Designing an antibody Fv against a Methylococcaceae transglycosylase

The target is a transglycosylase SLT domain-containing protein from Methylococcaceae, or possibly one domain of it.

Target sequence: MKMLYGTLALVLAQSVQAAPNSEAVIRLQIASIDSTKADTVQHDRTINDDEQHWVDQTEQALIKEMTKNKALAQRMSNERLRRELLHTIYYEAKRAGLEPSLVVSVIRGESNFRKYAISSAGARGFMQVMPFWADIVGADSADLFNVRTNLRLGCAILRSYLDKENGNITRALARYNGSRASDVYPNYVYAAWVN

Starting heavy chain (HC) and light chain (LC), each numbered sequentially: VH: EVQLQQSGPELVKPGASVKMSCKASGYTSSLSIMNWVKQSHGKSLEWIGRIVGLNDKVFYNQKFKGKATLTVDKSSRTAHMELRSLTSADSALYFCVRREVNLDYIRFYWGQGTTVTVSS VL: DILLTQSPAILSVSPGERVSFSCRASQSISRVLHWYQQRTNGSPRLVIKYASTLDSGIPSRFSGSGSGTDFTLSINSVESEDIADYYCQQQFNTPRTFGGGTKLEIK

Predicted complex (target, then binder):
């Protein structure tokens, strides 16, 4: 896996606007960051059949990976908490207009579900969000370990890269990881996704 | 291509307050952060705090809570820092430091500094 | 607060010599450590970001290394324009903190 520094960087957003169109998208996606203080979504939501089906199938795939990885199995051993996390991923991904399975694959590639992961460049949590993103949205760096906050910000960033790349997932993932001209990270995420 | 112009030197009496300014020119965005840094007698640098362009939230170094107040006037693109209850320990050079961010880069722009001298 | 300790306080070298600046953090800060140059009467200028990445416009004689708690800035052939104070800064946690600085002098 290629993780360059530190400049989670760059893009010109949609056309005509002042730079940055990405600013407008990020602002829209995270306008209620304060509502993410709990690690899991609110229990008063209606859960439709699509979400329930996705959670069931995703949990089966995750359990299969747990048989191959003892540390992952230990981290994800509590069934109730595991399912609450998957519902939370679904909610935050759909809120950002992302496929929930893509977000799971990014989490696997970035942290493999380690809530407190810190990279050599200082990236934090499930989606490995850089501390300067917390600064930009007026959150503290410690808030990046809160699962919903991490997911909301990570999903907003990923959505912004997808918009910049006109929906090209491979190029968006390369930007998310900071890869400049390499398919190593996108191919890893794709492999995890189809699994 | 962002330029920061800070207000001129301040000579003030102990116990008074001072409010200094930092005006941004050139292209700017709301994904920016205005930081303030104190430099005591050309030596140590201390981060005072930051005000976030996106939502106007302010974070202070605990050392400067109650001493410094950070604000921004978006219509004039001017950030302000007020220091209150001044003592000789507050005599220093104060920098505004603007961090410009987009998806592809992070840039830092430093003002020229405002000297504050607290004298009897 | 994360304490950054820079050593030595003063480095005196001849032009063309290699010089190294040390910065030690009181706890791991990953690679979230920046180096600044400040010439007399000037504002600080970013030289190295994230421990090892040169900022735009910085001469290639500058380099940085380290991770965790021990960090080094190096100039592989010192020039007279490099006379300045050098500071490390961490942005790993709030509050952001700076080292005490190392002064570079040319003999």
């Amino acid at each position: 896996m290629k993780m360059l520094y530190g400049t989670l960087a760059l893009v010109l957003a949609q056309s005509v606007q002042a730079a940055p169109n990405s600013e407008a998208v990020i602002r829209l996606q995270i306008a209620s960051i304060d509502s993410t203080k709990a690690d899991t979504v609110q229990h008063d939501r209606t859960i439709n059949d699509d979400e329930q089906h996705w959670v069931d199938q995703t949990e089966q795939a995750l359990i299969k990976e747990m048989t191959k990885n003892k540390a992952l199995a230990q981290r994800m051993s509590n069934e109730r908490l595991r399912r609450e996390l998957l519902h939370t991923i679904y909610y935050e991904a759909k809120r950002a207009g992302l496929e929930p399975s893509l977000v799971v694959s990014v989490i696997r590639g970035e942290s493999n579900f380690r809530k407190y992961a810190i990279s050599s460049a200082g990236a934090r949590g499930f989606m490995q969000v850089m501390p300067f993103w917390a600064d930009i949205v007026g959150a503290d760096s410690a808030d990046l370990f809160n699962v919903r906050t991490n997911l909301r910000l990570g999903c907003a960033i990923l959505r912004s890269y997808l918009d910049k790349e006109n929906g090209n997932i491979t190029r968006a993932l390369a930007r998310y990881n900071g890869s400049r001209a390499s398919d190593v990270y996108p191919n890893y995420v794709y492999a995890a996704w189809v699994n | 291509e962002v330029q920061l112009q800070q207000s001129g030197p301040e000579l003030v009496k102990p116990g008074a307050s001072v409010k200094m300014s930092c005006k941004a020119s050139g292209y700017t965005s709301s994904l920016s952060i205005m930081n303030w840094v104190k430099q005591s007698h050309g030596k140590s640098l201390e981060w005072i705090g930051r005000i976030v362009g996106l939502n106007d939230k302010v974070f202070y170094n605990q050392k400067f809570k109650g001493k410094a107040t950070l604000t921004v006037d978006k219509s004039s693109r001017t950030a302000h820092m007020e220091l209150r209850s001044l003592t000789s320990a507050d005599s220093a050079l104060y920098f505004c430091v603007r961090r410009e961010v987009n998806l592809d880069y992070i840039r830092f722009y430093w003002g020229q500094g405002t000297t504050v001298t607290v004298s009897s | 607060d994360i304490l950054l300790t820079q050593s030595p306080a003063i480095l005196s070298v001849s032009p063309g010599e290699r010089v190294s600046f040390s910065c030690r953090a009181s706890q791991s800060i990953s690679r979230v450590l920046h180096w600044y140059q400040q010439r007399t009467n000037g504002s600080p200028r970013l030289v190295i970001k994230y421990a090892s990445t040169l900022d735009s416009g910085i001469p290639s004689r500058f380099s940085g290394s380290g991770s965790g708690t021990d960090f080094t800035l190096s100039i592989n052939s010192v020039e007279s324009e490099d006379i300045a104070d050098y500071y490390c800064q961490q942005q790993f946690n709030t509050p952001r903190t700076f080292g005490g600085g190392t002064k570079l002098e040319i003999k």

Every structure and every change in binding described here is computed, not measured.

The first trial is LC S52L, at a CDR-L2 serine with no steady contact with the target. What is your best estimate: does it strengthen, weaken or preserve binding? It strengthens binding, by this estimate. Leucine makes no lasting contact either, but the pose shifts: LC Arg31 gains a hydrogen bond to target Ser120, while HC Arg50 stops packing against target Asp135. Any benefit appears to be indirect. This variant becomes the reference, the best design so far, on which the next mutation is made.

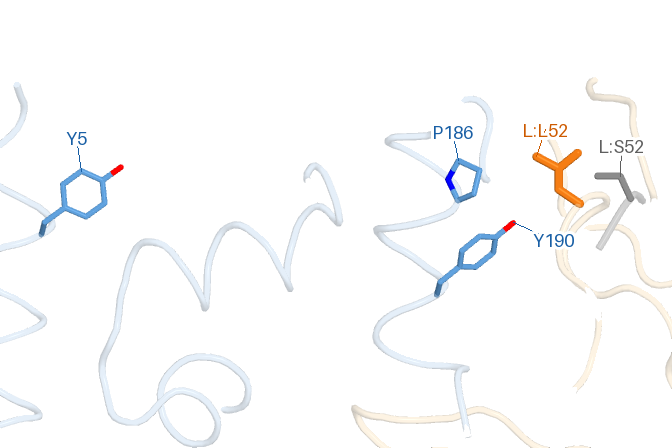
LC S52L near target Tyr5, Pro186 and Tyr190, with the old side chain gray, the new one orange and target residues blue. Dashes in these pictures mark polar contacts in a single prediction; the discussion ignores those that don't recur across predictions.

In CDR-L3, LC Asn93 hydrogen-bonds to target Arg124. Can you tell me whether the LC N93F variant binds less or more avidly than the reference? Far less avidly, the prediction says, and no reliable pose emerges. Phenylalanine lacks the amide that can accept a hydrogen bond from arginine, and its ring may be too bulky here. Asn93 stays.

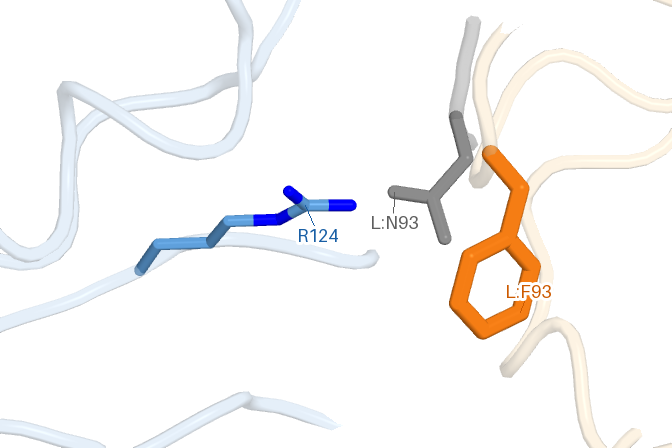
LC N93F laid onto the earlier design's pose, with target Arg124.

HC Ser30, in CDR-H1, hydrogen-bonds to Glu23 and Arg27 on a target helix. Would HC S30G strengthen the binder's grip? Yes, it is predicted to. The pose shifts, and glycine only brushes Glu23. Polar bonds at an exposed edge compete with water and can be worth little, so a more flexible loop may outweigh their loss. Gly30 joins the reference.

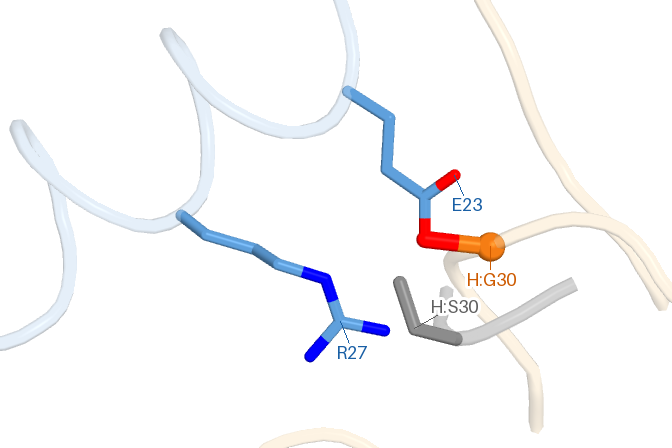
HC S30G with target Glu23 and Arg27.

Now take that same glycine, grazing target Glu23. Would you expect HC G30R to strengthen, weaken or preserve binding? It weakens binding, by this estimate. The arginine lands near target Arg27, setting one positive charge beside another. HC Val101 loses its packing against target Trp133, and LC Phe92 and LC Asn93 give up contacts with target Ile118 and Arg124, respectively. Repulsion and added bulk plausibly unsettle the wider interface, and glycine is retained.

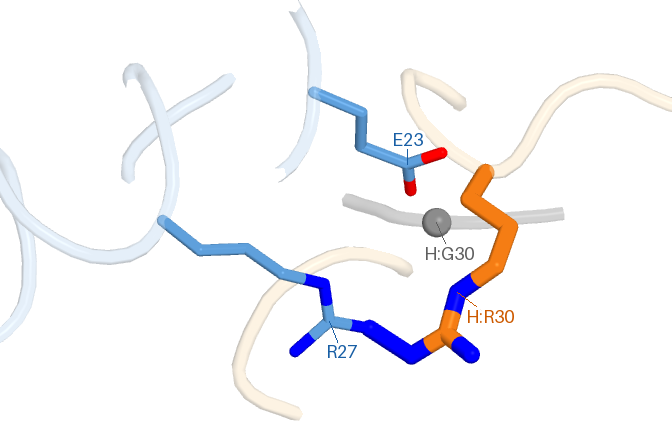
HC G30R with target Glu23 and Arg27.

Next door, HC Leu31 rests against target Glu23, Ile26 and Ile136. Does the HC L31N variant bind less or more avidly than the reference? Much less avidly, as modelled, with no trustworthy placement on the target. Asparagine is close to leucine in size but polar, so it probably makes a poor partner for two isoleucines. Leucine remains.

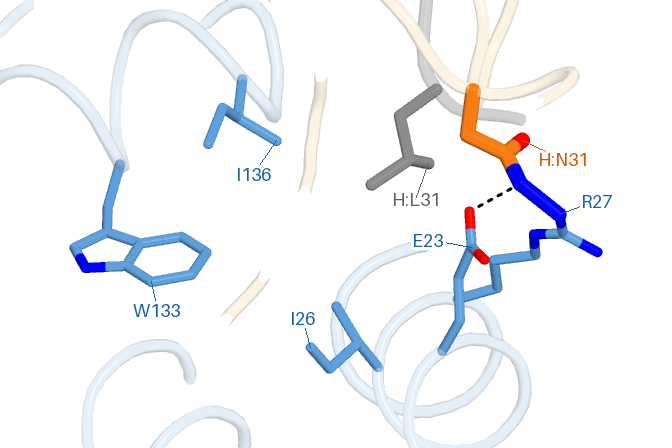
HC L31N with target Glu23, Ile26, Arg27, Trp133 and Ile136.

LC Arg31, in CDR-L1, lies against target Ser120 and Ala121 and hydrogen-bonds to Ser120, including backbone to backbone. Would LC R31I tighten the grip? No, the predicted grip is far weaker, and the binder finds no convincing pose. Isoleucine has no polar side-chain group to offer this loop, and its branching next to the backbone may disturb the main-chain pairing. We keep arginine.

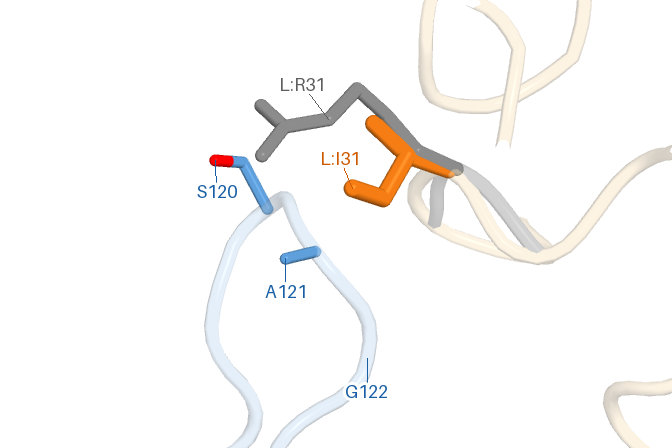
LC R31I placed on the earlier design's pose, with target Ser120, Ala121 and Gly122.

In CDR-H3, HC Asp104 forms salt bridges with target Lys164 and Arg175. What is your estimate for HC D104H: stronger, weaker or unchanged binding? Far weaker, by this estimate, and the complex cannot be placed with confidence. Histidine is larger and usually neutral, so it likely cannot stand in for a carboxylate facing two positive charges. The reference is unchanged.

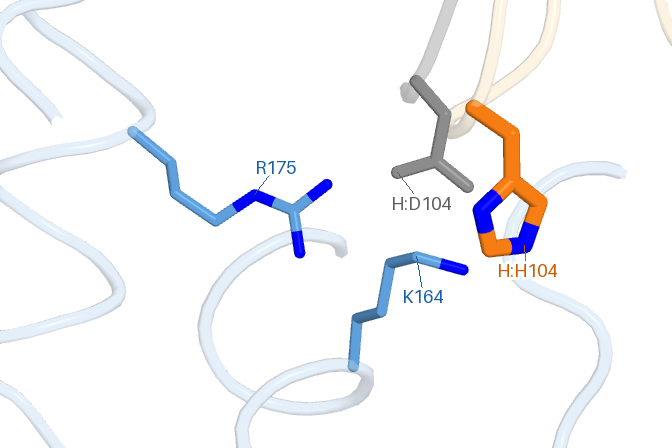
HC D104H overlaid on the earlier design's pose, with target Lys164 and Arg175.

LC Phe92, in CDR-L3, sits against target Ile118 and Arg124, and its backbone hydrogen-bonds to Arg124. Will the LC F92W variant bind less or more avidly than the reference? Far less avidly, according to the prediction, which yields no dependable pose. Both residues are aromatic, but the larger indole may not fit where the phenyl ring does. Phenylalanine stays.

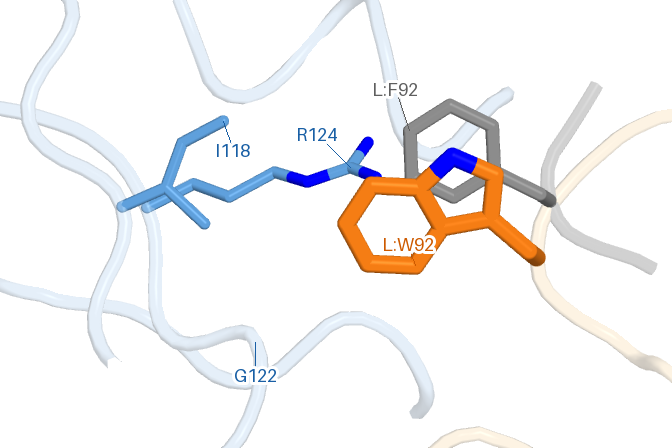
LC F92W with target Ile118, Gly122 and Arg124.

Return to HC Asp104 and its salt bridges to target Lys164 and Arg175. Would HC D104G strengthen the hold? No, it greatly weakens the computed hold, again leaving the pose uncertain. Glycine cannot crowd anything, so excess bulk cannot explain both results here. Histidine and glycine both remove the negative charge, which is the likeliest common cause. Aspartate is kept.

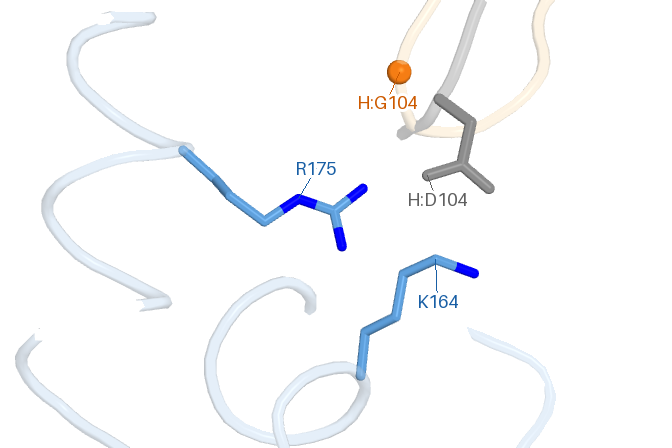
HC D104G set on the earlier design's pose, with target Lys164 and Arg175.

HC Asn55, in CDR-H2, hydrogen-bonds to the backbone of target Val137. Do you expect HC N55Q to strengthen, weaken or preserve binding? It weakens binding, by this estimate. Glutamine keeps the bond and also packs against Val137, but the pose moves, and HC Leu54, Val101 and Leu103 lose their packing against target Val137, Trp133 and Lys164, respectively. Fitting one extra methylene into the same bond seems to displace other residues, so Asn55 remains.

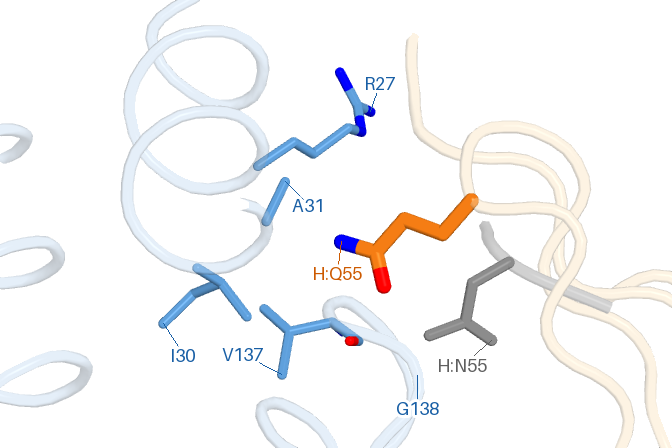
HC N55Q with target Arg27, Ile30, Ala31, Val137 and Gly138.

Back in CDR-H1, HC Ile33 leans on target Asp135 and Ile136. Is the HC I33T variant a less or more avid binder than the reference? More avid, the prediction says. Threonine still meets Ile136 but no longer Asp135, and in the shifted pose HC Arg50 packs against Asp135 again. A smaller, partly polar side chain may keep the useful nonpolar contact while leaving the charged pair more room. Thr33 is carried forward.

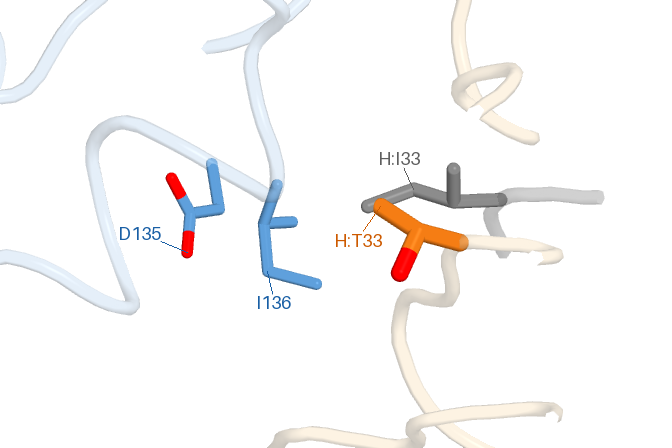
HC I33T with target Asp135 and Ile136.

Besides that packing, HC Arg50 in CDR-H2 makes a salt bridge with target Asp135 and a hydrogen bond to the backbone of target Ala139. Would HC R50T improve the grip? No, the modelled grip weakens sharply, and no credible pose is found. Threonine has neither the charge nor the reach of arginine, which probably leaves Asp135 short of a key partner. Arg50 is retained.

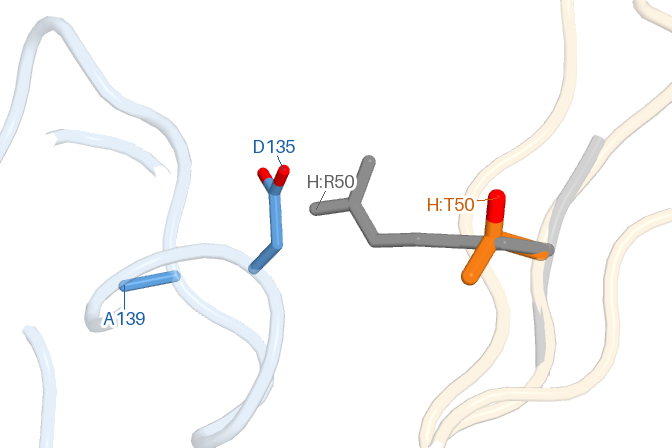
HC R50T superimposed on the earlier design's pose, with target Asp135 and Ala139.

LC Gln91, in CDR-L3, makes only glancing contact with target Pro131. What would you estimate for LC Q91E: does it strengthen, weaken or preserve binding? It strengthens binding, by this estimate. Glutamate is just as marginal a contact, while LC Tyr50 now packs against target Phe132. Meanwhile HC Arg50 loses its bond to target Ala139, HC Arg99 its salt bridge to target Asp135, and HC Leu103 its packing against target Lys164. These contacts do not readily explain the gain. Glu91 enters the reference.

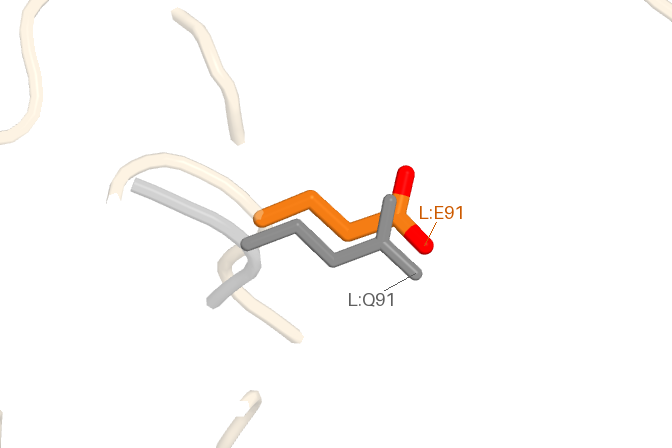
LC Q91E, with no target residue near enough to be drawn.

LC Arg96, also in CDR-L3, forms a salt bridge with target Asp135. Does the LC R96Y variant bind less or more avidly than the reference? About equally avidly, as predicted. Tyrosine hydrogen-bonds to Asp135 instead. HC Arg50 and HC Leu103 recover their contacts with target Ala139 and Lys164, and HC Val52 packs against target Val137. A neutral donor seems sufficient here, perhaps because HC Arg50 still supplies a positive charge. With no clear gain, Arg96 stays.

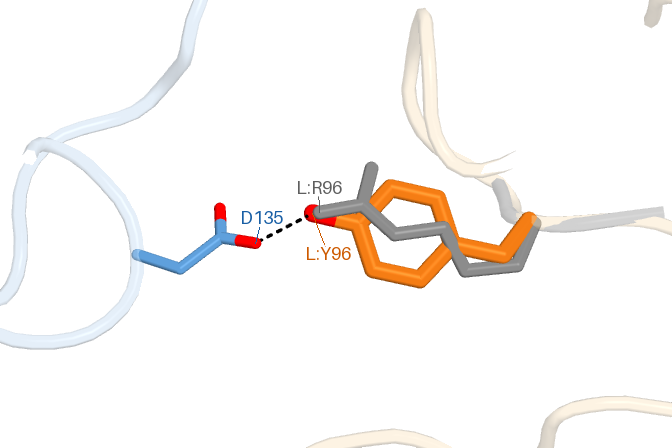
LC R96Y with target Asp135.

The best design overall carries HC S30G/I33T and LC S52L/Q91E. It is predicted to bind far better than the starting design, although its modelled interface is only moderately certain.

Final sequences: VH: EVQLQQSGPELVKPGASVKMSCKASGYTSGLSTMNWVKQSHGKSLEWIGRIVGLNDKVFYNQKFKGKATLTVDKSSRTAHMELRSLTSADSALYFCVRREVNLDYIRFYWGQGTTVTVSS VL: DILLTQSPAILSVSPGERVSFSCRASQSISRVLHWYQQRTNGSPRLVIKYALTLDSGIPSRFSGSGSGTDFTLSINSVESEDIADYYCQQEFNTPRTFGGGTKLEIK

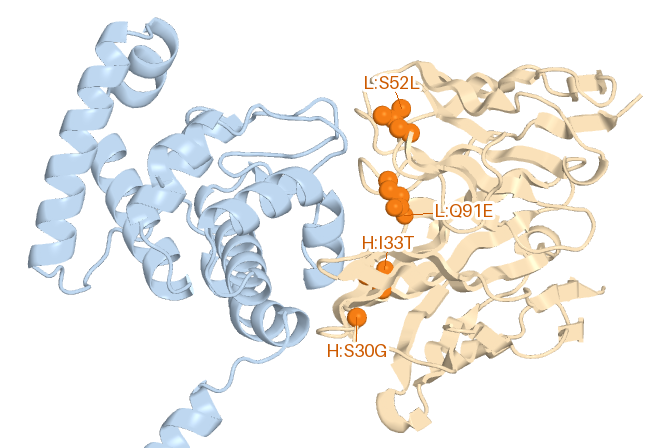
The whole final complex, with the target pale blue, the binder pale orange and side chains that differ from the start as orange spheres.

So what does this target want from a binder? The predictions favor complementary charges at two sites: HC Arg50 against target Asp135, and HC Asp104 against target Lys164 and Arg175. LC position 96 also serves Asp135, with either arginine or tyrosine. They favor nonpolar side chains on the surface formed by target Ile26, Phe132, Trp133 and Ile136. HC Leu31 is the tested example, while HC Val101, Leu103 and Ile106 pack there but were never varied. Along the target's loops, they favor LC Arg31 at Ser120, LC Phe92 and Asn93 at Arg124, and the short amide of HC Asn55 reaching the backbone of Val137.

The predicted gains come from smaller side chains at HC positions 30 and 33, and from LC Leu52 and Glu91, which have little or no direct contact and whose benefit remains unexplained. The predictions argue against placing a positive charge near target Arg27, removing the charge at HC 50 or 104, making HC 31 polar, or making LC 31 or 93 hydrophobic. They also discourage enlarging LC Phe92 or HC Asn55, even with a chemically similar residue.